# Designing a nanobody against an Actinomycetes methyltransferase

The target is a methyltransferase family protein from Actinomycetes.

Target sequence: MQPAHAEAGAIRGRVLDAGCGTGEHTLMAAGLGLDATGIDLASRALRTAEDKARVRGRTARFLRYDARELATFSEQFDTALDCGLFHVLGGEVRTAYVAGLRTVLRSGRRCFLLCISDRERGDWGTVHRASRSDVEAAFSDGWRIDSVEPSAIHLIGDPGHVEAWLVALTRT

Starting nanobody, numbered sequentially along the chain: EVQLVESGGGLVQAGGSLRLSCAASGSISGIYFAGWYRQAPGKQRVVVASINSNNFSIYSNSVKGRFTISRDNAKNTVYLQMNSLKPEDTAVYYCWLEDDDDDDYWGQGTQVTVSS

Predicted structure:
Amino acid sequence: MQPAHAEAGAIRGRVLDAGCGTGEHTLMAAGLGLDATGIDLASRALRTAEDKARVRGRTARFLRYDARELATFSEQFDTALDCGLFHVLGGEVRTAYVAGLRTVLRSGRRCFLLCISDRERGDWGTVHRASRSDVEAAFSDGWRIDSVEPSAIHLIGDPGHVEAWLVALTRT
Amino acid sequence: EVQLVESGGGLVQAGGSLRLSCAASGSISGIYFAGWYRQAPGKQRVVVASINSNNFSIYSNSVKGRFTISRDNAKNTVYLQMNSLKPEDTAVYYCWLEDDDDDDYWGQGTQVTVSS
């Protein structure tokens, strides 16, 4: 996934990639010279991310940590990235996650989020497709929604992409 | 066949220290990832500390500055040094590790009780 709407100046300072997978966005931030940390529960993905970091000559931290317990995370960040984590969470778990994101960002700092949109017609299992209003409801307290724009999640295989929302948020 | 054996738990007064050890019995290919978790009475198991393959560690905010996770790959052992213990630290502590072959293991837990 490419943060096409997050220009180089928009991603700043210490970066948290929540649900980083194989680390593409963590490593993108590291390539900009930023202090980047990726967290995920999938150990195999983190190992791949570390290999990619080594091959690309980039320094980033990849840690096994449950993003659903992010409120307990002992560090704070200037930018948070969510590329596909929000849409696998629902109910109270999603609420706890959004609160955790708020605790690890300082006031005025931003989160950039990419989630499967309600415009997507494919079957993606347990993924929660989000309407624009679902996003607005999830971030209604303690956040300012800066933008919600149509975007895509790009896949290596077939079908090649998934309809998505690119959401820019500021912690208030 | 592989078992994680926690040791070092027990009863301690507030302000005291304990060092937990988690040793792998049997043959593992090494320690790739490791962590300590705890479960207080009536609560869910939560992360206390995590350490990656490059010895970067992260802590829950409740223990940062008081607890230190470490590992000794030559001994296939993970440690948790717990200083300045508080009654709130009372819990069963579990170690978890993942070996170099992507197999993971949990310990059976060791009780830590901190009296006021």

All structures and binding changes here are computed predictions, not measurements.

## CDR1 and CDR2

The first candidate made two mutations in the binder, tyrosine 32 to aspartate and asparagine 52 to serine, and should bind far more avidly than the starting design. Tyr32 had rested against the target's Arg47 and hydrogen bonded to its Glu50. Asp32 stayed against Arg47 and formed a salt bridge with it. Asn52 had hydrogen bonded to the target's Phe62 backbone and touched Leu63, whereas the smaller Ser52 only grazed that area. The new charge pair was an appealing explanation, but either mutation could have contributed. This became the current lead.

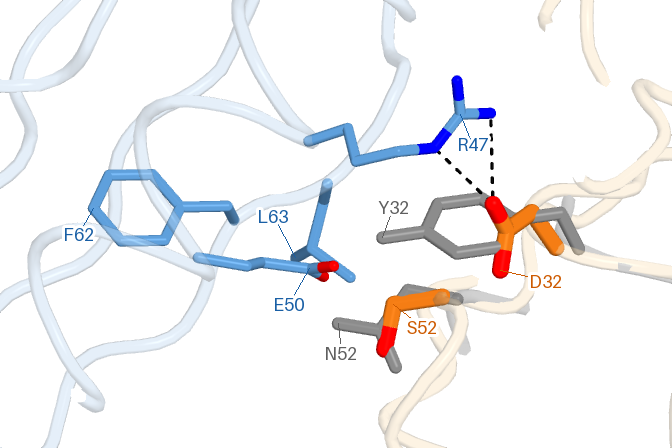
Tyrosine 32 to aspartate and asparagine 52 to serine near the target's Arg47, Glu50, Phe62 and Leu63, with old side chains gray, new ones orange and target residues blue. Each close-up shows one of several predicted models, with close polar atoms joined by dashes; the text counts only contacts that most of the models share.

With phenylalanine 33 to isoleucine and phenylalanine 56 to methionine, the binder likely ranked far below the current lead. Phe33 had lain against the target's Leu46, and Phe56 against its Arg61. Both replacements were hydrophobic but lacked a flat aromatic face. No reliable complex emerged, so their contacts were unknown.

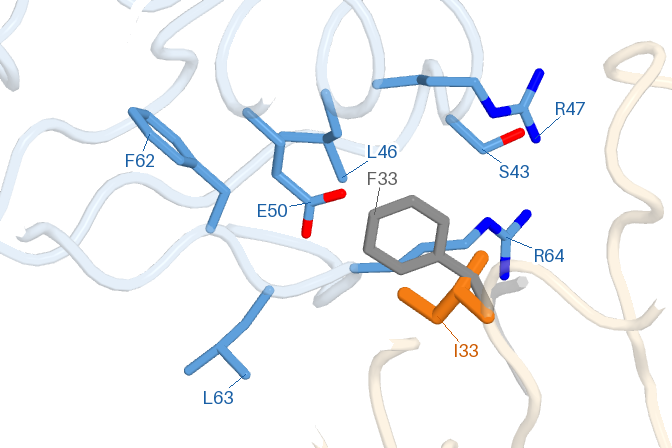
Phenylalanine 33 to isoleucine, overlaid on the earlier pose, near the target's Ser43, Leu46 and Arg47.

Serine 53 to aspartate with isoleucine 58 to arginine amounted to a large predicted downgrade, and left the binding pose uncertain. Ser53 had hydrogen bonded to the target's Glu50, which an aspartate would tend to repel. Ile58 had nestled among the target's Leu63, Tyr65, Phe73 and Glu75, a mostly hydrophobic patch where a long, charged arginine might fit poorly.

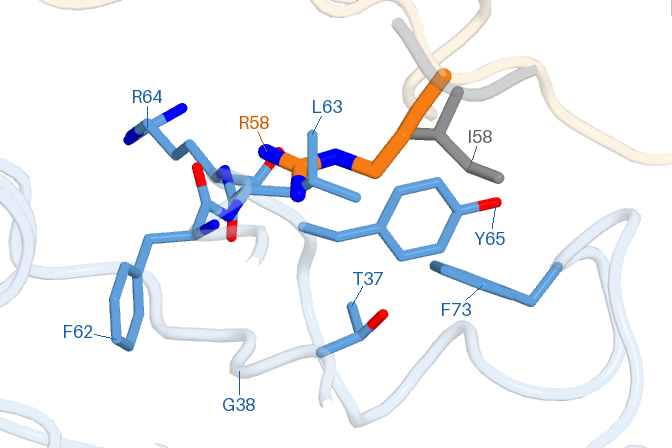
Isoleucine 58 to arginine, overlaid on the earlier pose, near the target's Leu63, Tyr65 and Phe73.

The binder with serine 52 to threonine and phenylalanine 56 to leucine should bind far less avidly than the current lead. Threonine added a methyl group where Ser52 had lightly brushed the target's Glu50, Phe62 and Leu63, while leucine removed the ring beside its Arg61. Without a dependable pose, neither effect could be examined.

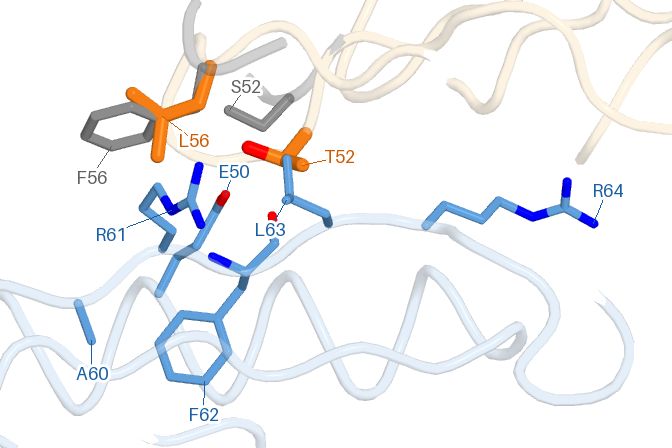
Serine 52 to threonine and phenylalanine 56 to leucine, overlaid on the earlier pose, near the target's Glu50, Arg61, Phe62 and Leu63.

Carrying aspartate 32 to tyrosine and isoleucine 58 to leucine, the next candidate likely ranked far below the current lead, and could not be placed with confidence. Restoring tyrosine removed the charge that paired with the target's Arg47. Leucine branches at a different carbon from isoleucine, which may have mattered against the target's Leu63, Tyr65 and Phe73.

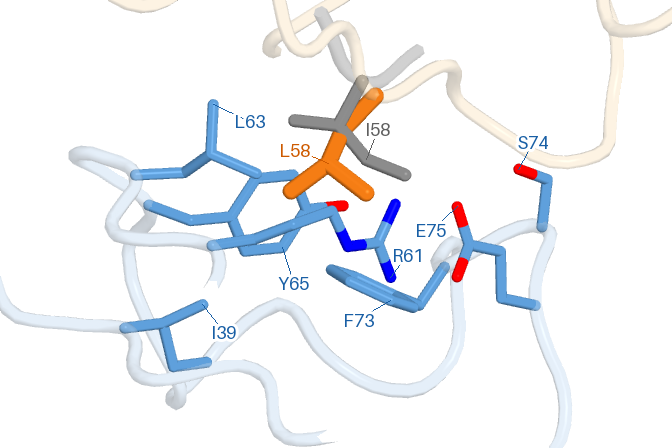
Isoleucine 58 to leucine near the target's Leu63, Tyr65, Phe73 and Glu75.

## The acidic stretch of CDR3

Think of aspartate 103 to isoleucine as a large downgrade to predicted binding. Neither residue made a consistent contact with the target, so the contacts did not explain the drop. An effect on the loop's shape or overall charge was possible.

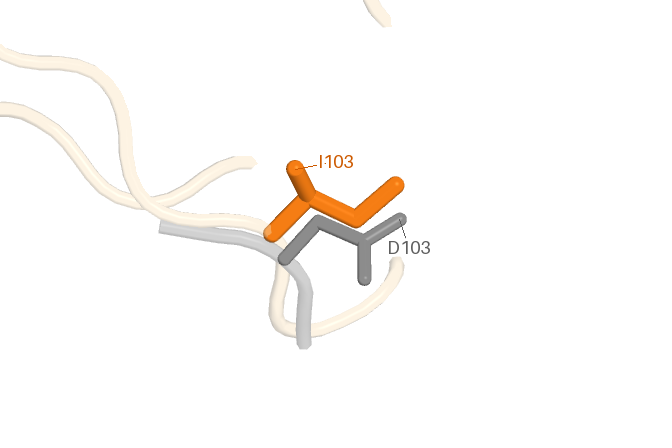
Aspartate 103 to isoleucine, with no target residue close enough to be drawn.

With aspartate 104 to glutamate, the binder should hold the target less avidly than the current lead. Asp104 had no stable partner, and the longer Glu104 just reached the target's Arg64. The binder's Phe33 also picked up a contact with the target's Ser43. These small additions left the decline unexplained.

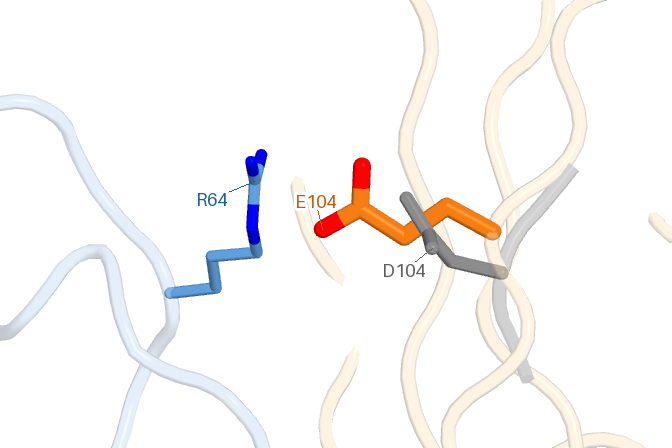
Aspartate 104 to glutamate beside the target's Arg64.

## Facing the target's helix and neighboring strand

Phenylalanine 33 to valine with tyrosine 59 to arginine likely placed the binder far below the current lead, and gave no trustworthy pose. Valine offered much less surface to the target's Leu46 than Phe33 had. Tyr59 had hydrogen bonded to the target's Ser74 through its backbone, which arginine could in principle also do, though the two mutations could not be judged separately.

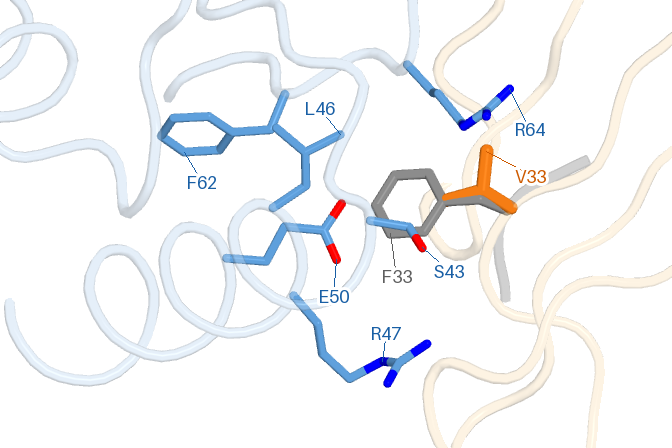
Phenylalanine 33 to valine, overlaid on the earlier pose, near the target's Ser43, Leu46 and Arg47.

Serine 53 to tyrosine, on its own, was a steep predicted downgrade. The small serine had hydrogen bonded to the target's Glu50. Tyrosine also has a hydroxyl, but holds it at the far end of a bulky ring. The complex became uncertain, suggesting that this spot needed a short hydrogen bond donor.

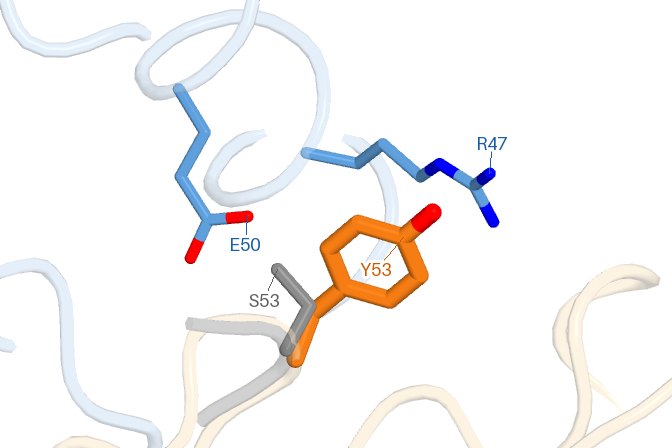
Serine 53 to tyrosine near the target's Arg47 and Glu50.

The binder with serine 50 to glutamine should bind less avidly than the current lead. Like Ser50, Gln50 hydrogen bonded to the backbone of the target's Arg64, and it also pressed against Leu63 and Arg64. However, the binder adopted a different pose. The longer side chain may have kept its bond only by shifting the rest of the interface.

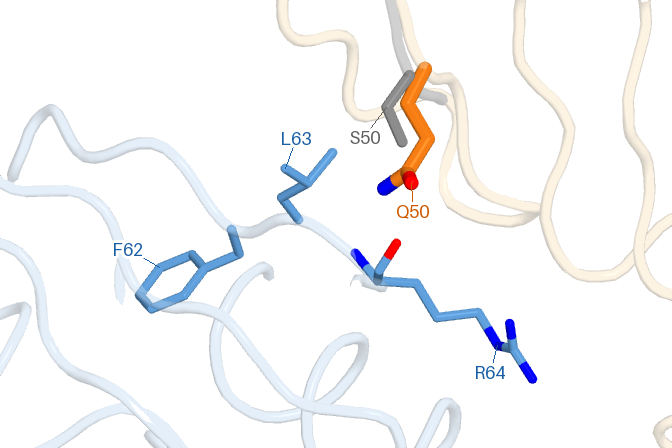
Serine 50 to glutamine near the target's Phe62, Leu63 and Arg64, with the old binder overlaid on the new pose.

With phenylalanine 33 to asparagine, the binder likely ranked far below the current lead. A small polar amide replaced the ring that had covered the target's Leu46, and no convincing pose remained. This single mutation suggested a need for a large nonpolar surface here, consistent with the earlier candidates carrying isoleucine or valine.

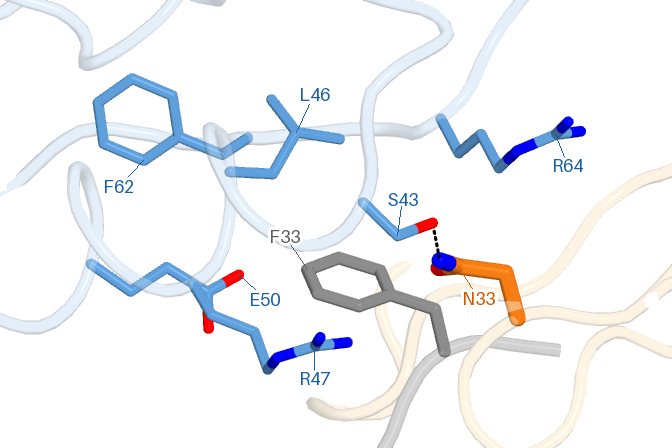
Phenylalanine 33 to asparagine near the target's Ser43, Leu46, Arg47 and Glu50.

Think of aspartate 32 to isoleucine plus asparagine 54 to tyrosine as a major predicted downgrade. Isoleucine could not form the salt bridge with the target's Arg47, and tyrosine added bulk where Asn54 had only skimmed its Glu50. The pose was too uncertain to show which mattered more.

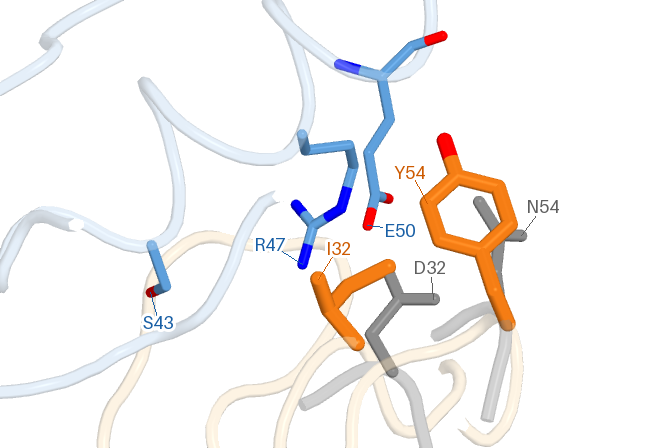
Aspartate 32 to isoleucine and asparagine 54 to tyrosine, overlaid on the earlier pose, near the target's Ser43, Arg47 and Glu50.

The candidate with serine 52 to histidine and aspartate 102 to valine should bind far less avidly than the current lead, and it had no reliable pose. Asp102 had leaned on the target's Arg44 and formed a salt bridge with its Arg47, a pairing valine could not make. Histidine might also have crowded the target's Phe62 and Leu63.

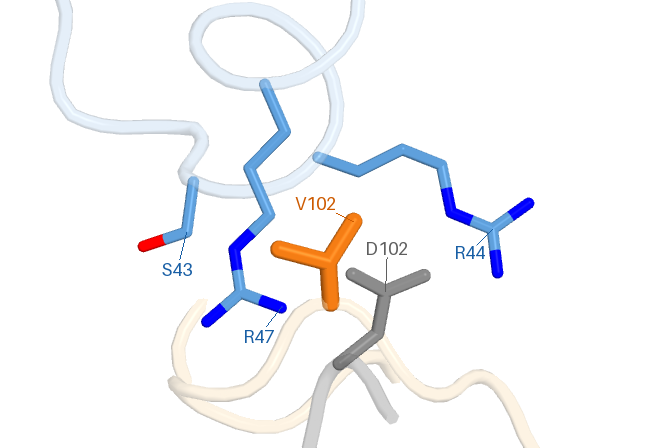
Aspartate 102 to valine near the target's Ser43, Arg44 and Arg47.

With phenylalanine 56 to leucine alone, the binder likely ranked far below the current lead. Leu56 still touched the target's Arg61, and the binder's Phe33 gained a contact with the target's Ser43, so no lost partner accounted for the drop. An aromatic ring can interact favorably with arginine's flat, charged end, which leucine and methionine may have been unable to match. Leucine alone could thus account for the poor showing of its earlier pairing with Thr52.

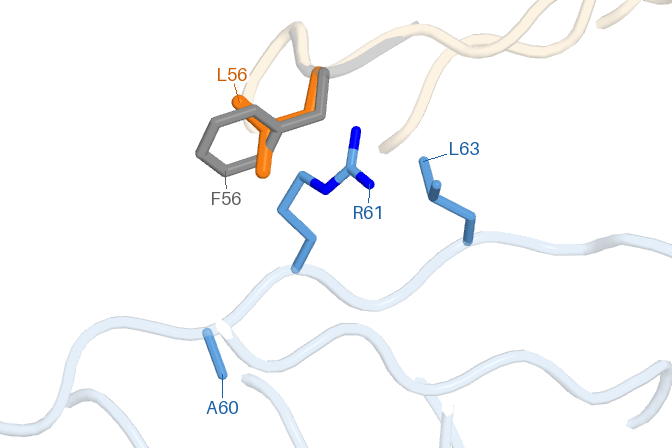
Phenylalanine 56 to leucine near the target's Ala60, Arg61 and Leu63.

Aspartate 32 to asparagine counted as a predicted downgrade. Asparagine is nearly the same shape as aspartate but neutral. It lost the salt bridge with the target's Arg47 and made only glancing contact with Ser43, Arg47 and Glu50. This pointed to the value of the negative charge, in keeping with the candidates that put tyrosine or isoleucine here.

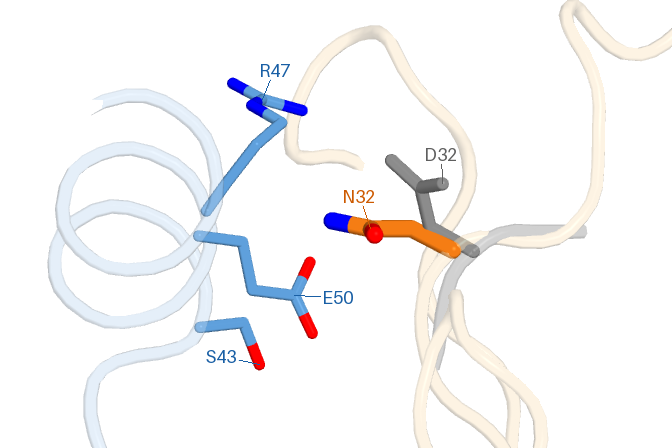
Aspartate 32 to asparagine near the target's Ser43, Arg47 and Glu50.

The binder with asparagine 54 to glutamine should bind more avidly than the current lead. Asn54 had hardly reached the target's Glu50, while Gln54, one carbon longer, settled against it. The binder's Phe33 also gained contacts with the target's Ser43 and Arg47. The extra reach probably improved the fit along this helix without adding a ring's bulk. This candidate became the current lead.

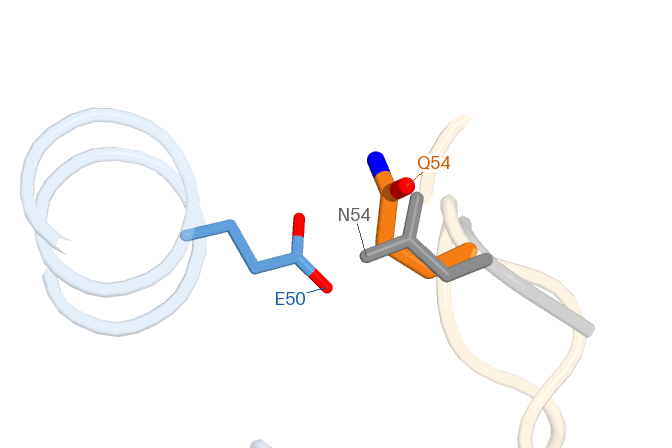
Asparagine 54 to glutamine beside the target's Glu50.

## CDR3 between Ser43 and Arg64 of the target

With glutamate 98 to aspartate, the binder likely ranked above the current lead. The shorter Asp98 kept the hydrogen bond and close contact with the target's Ser43 but gave up the salt bridge to Arg47. The binder's Asp102 also lost its bridge to Arg47, and its Tyr37 lost a hydrogen bond to the target's Arg64. Meanwhile, the binder's Asp104 gained a salt bridge with Arg64. The loop may have settled more comfortably, though the contacts alone did not explain the net gain. The mutation joined Gln54 in the current lead.

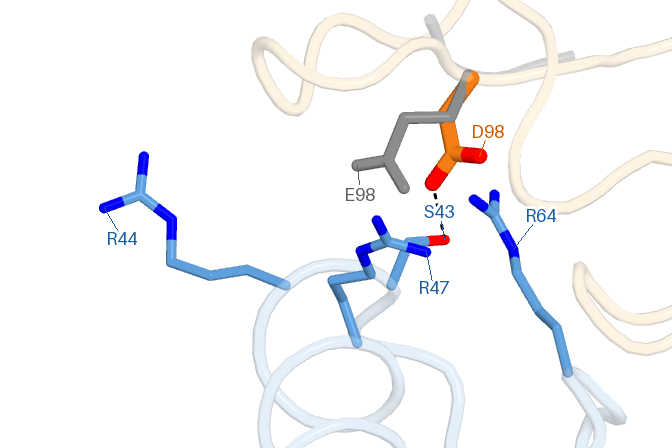
Glutamate 98 to aspartate near the target's Ser43, Arg44, Arg47 and Arg64.

Think of aspartate 104 to tryptophan as a downgrade to predicted binding. Trp104 lay against the target's Arg64, but the salt bridge made by Asp104 was gone. A large ring apparently could not make up for that pairing. Since glutamate had also fared worse in an earlier background, both charge and short length may have mattered.

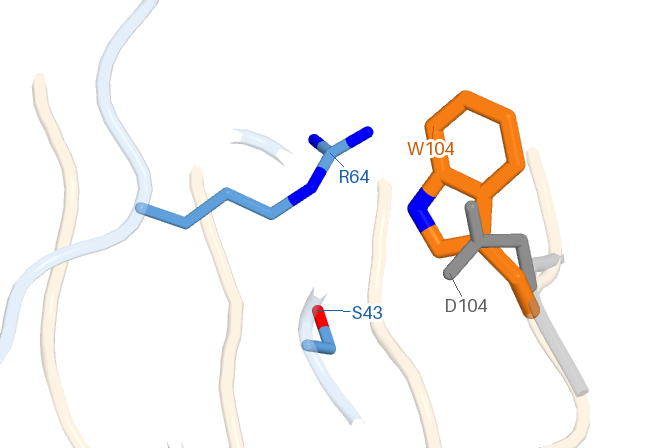
Aspartate 104 to tryptophan near the target's Ser43 and Arg64.

## The interface as a whole

The best design carried tyrosine 32 to aspartate, asparagine 52 to serine, asparagine 54 to glutamine and glutamate 98 to aspartate. It had a confidently modelled interface and was predicted to bind far better than the starting nanobody.

Final sequence: EVQLVESGGGLVQAGGSLRLSCAASGSISGIDFAGWYRQAPGKQRVVVASISSQNFSIYSNSVKGRFTISRDNAKNTVYLQMNSLKPEDTAVYYCWLDDDDDDDYWGQGTQVTVSS

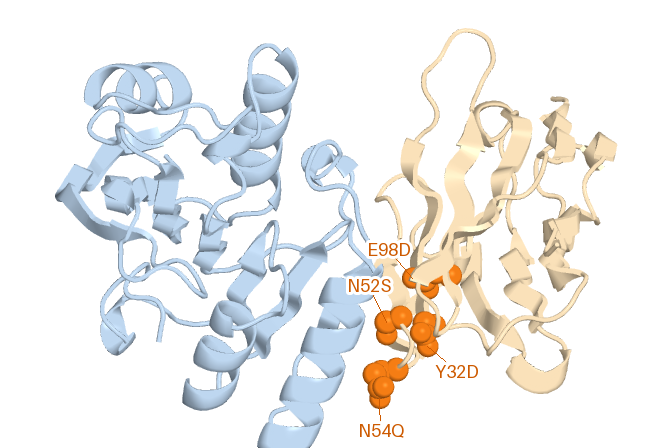
The whole final complex, with the target pale blue, the binder pale orange and the side chains that differ from the start shown as orange spheres.

Along the target's helix, the predictions favored short acidic side chains: the binder's Asp32 paired with Arg47, Asp102 with Arg44, and Asp98 with Ser43. They also favored the binder's aromatic Phe33 over Leu46, with a small Ser53 and a longer, neutral Gln54 beside the target's Glu50.

Along the target's strand, they favored the binder's Phe56 against Arg61, a compact Ser50 at the Arg64 backbone, and Asp104 paired with the Arg64 side chain. The binder's Ile58 covered the target's Leu63, Tyr65 and Phe73, although neither it nor Ser52 was tested alone. Backbone hydrogen bonds from the binder's Val47, Tyr59 and Asn61 held the target's loop from Glu69 to Ser74, and the binder's Trp96 rested on the target's Arg64.

The predictions argued against removing the binder's rings at 33 and 56, enlarging its serines at 50 and 53, or neutralizing its aspartates at 32 and 104. Even the binder's Asp103, with no consistent target contact, was better kept than made hydrophobic.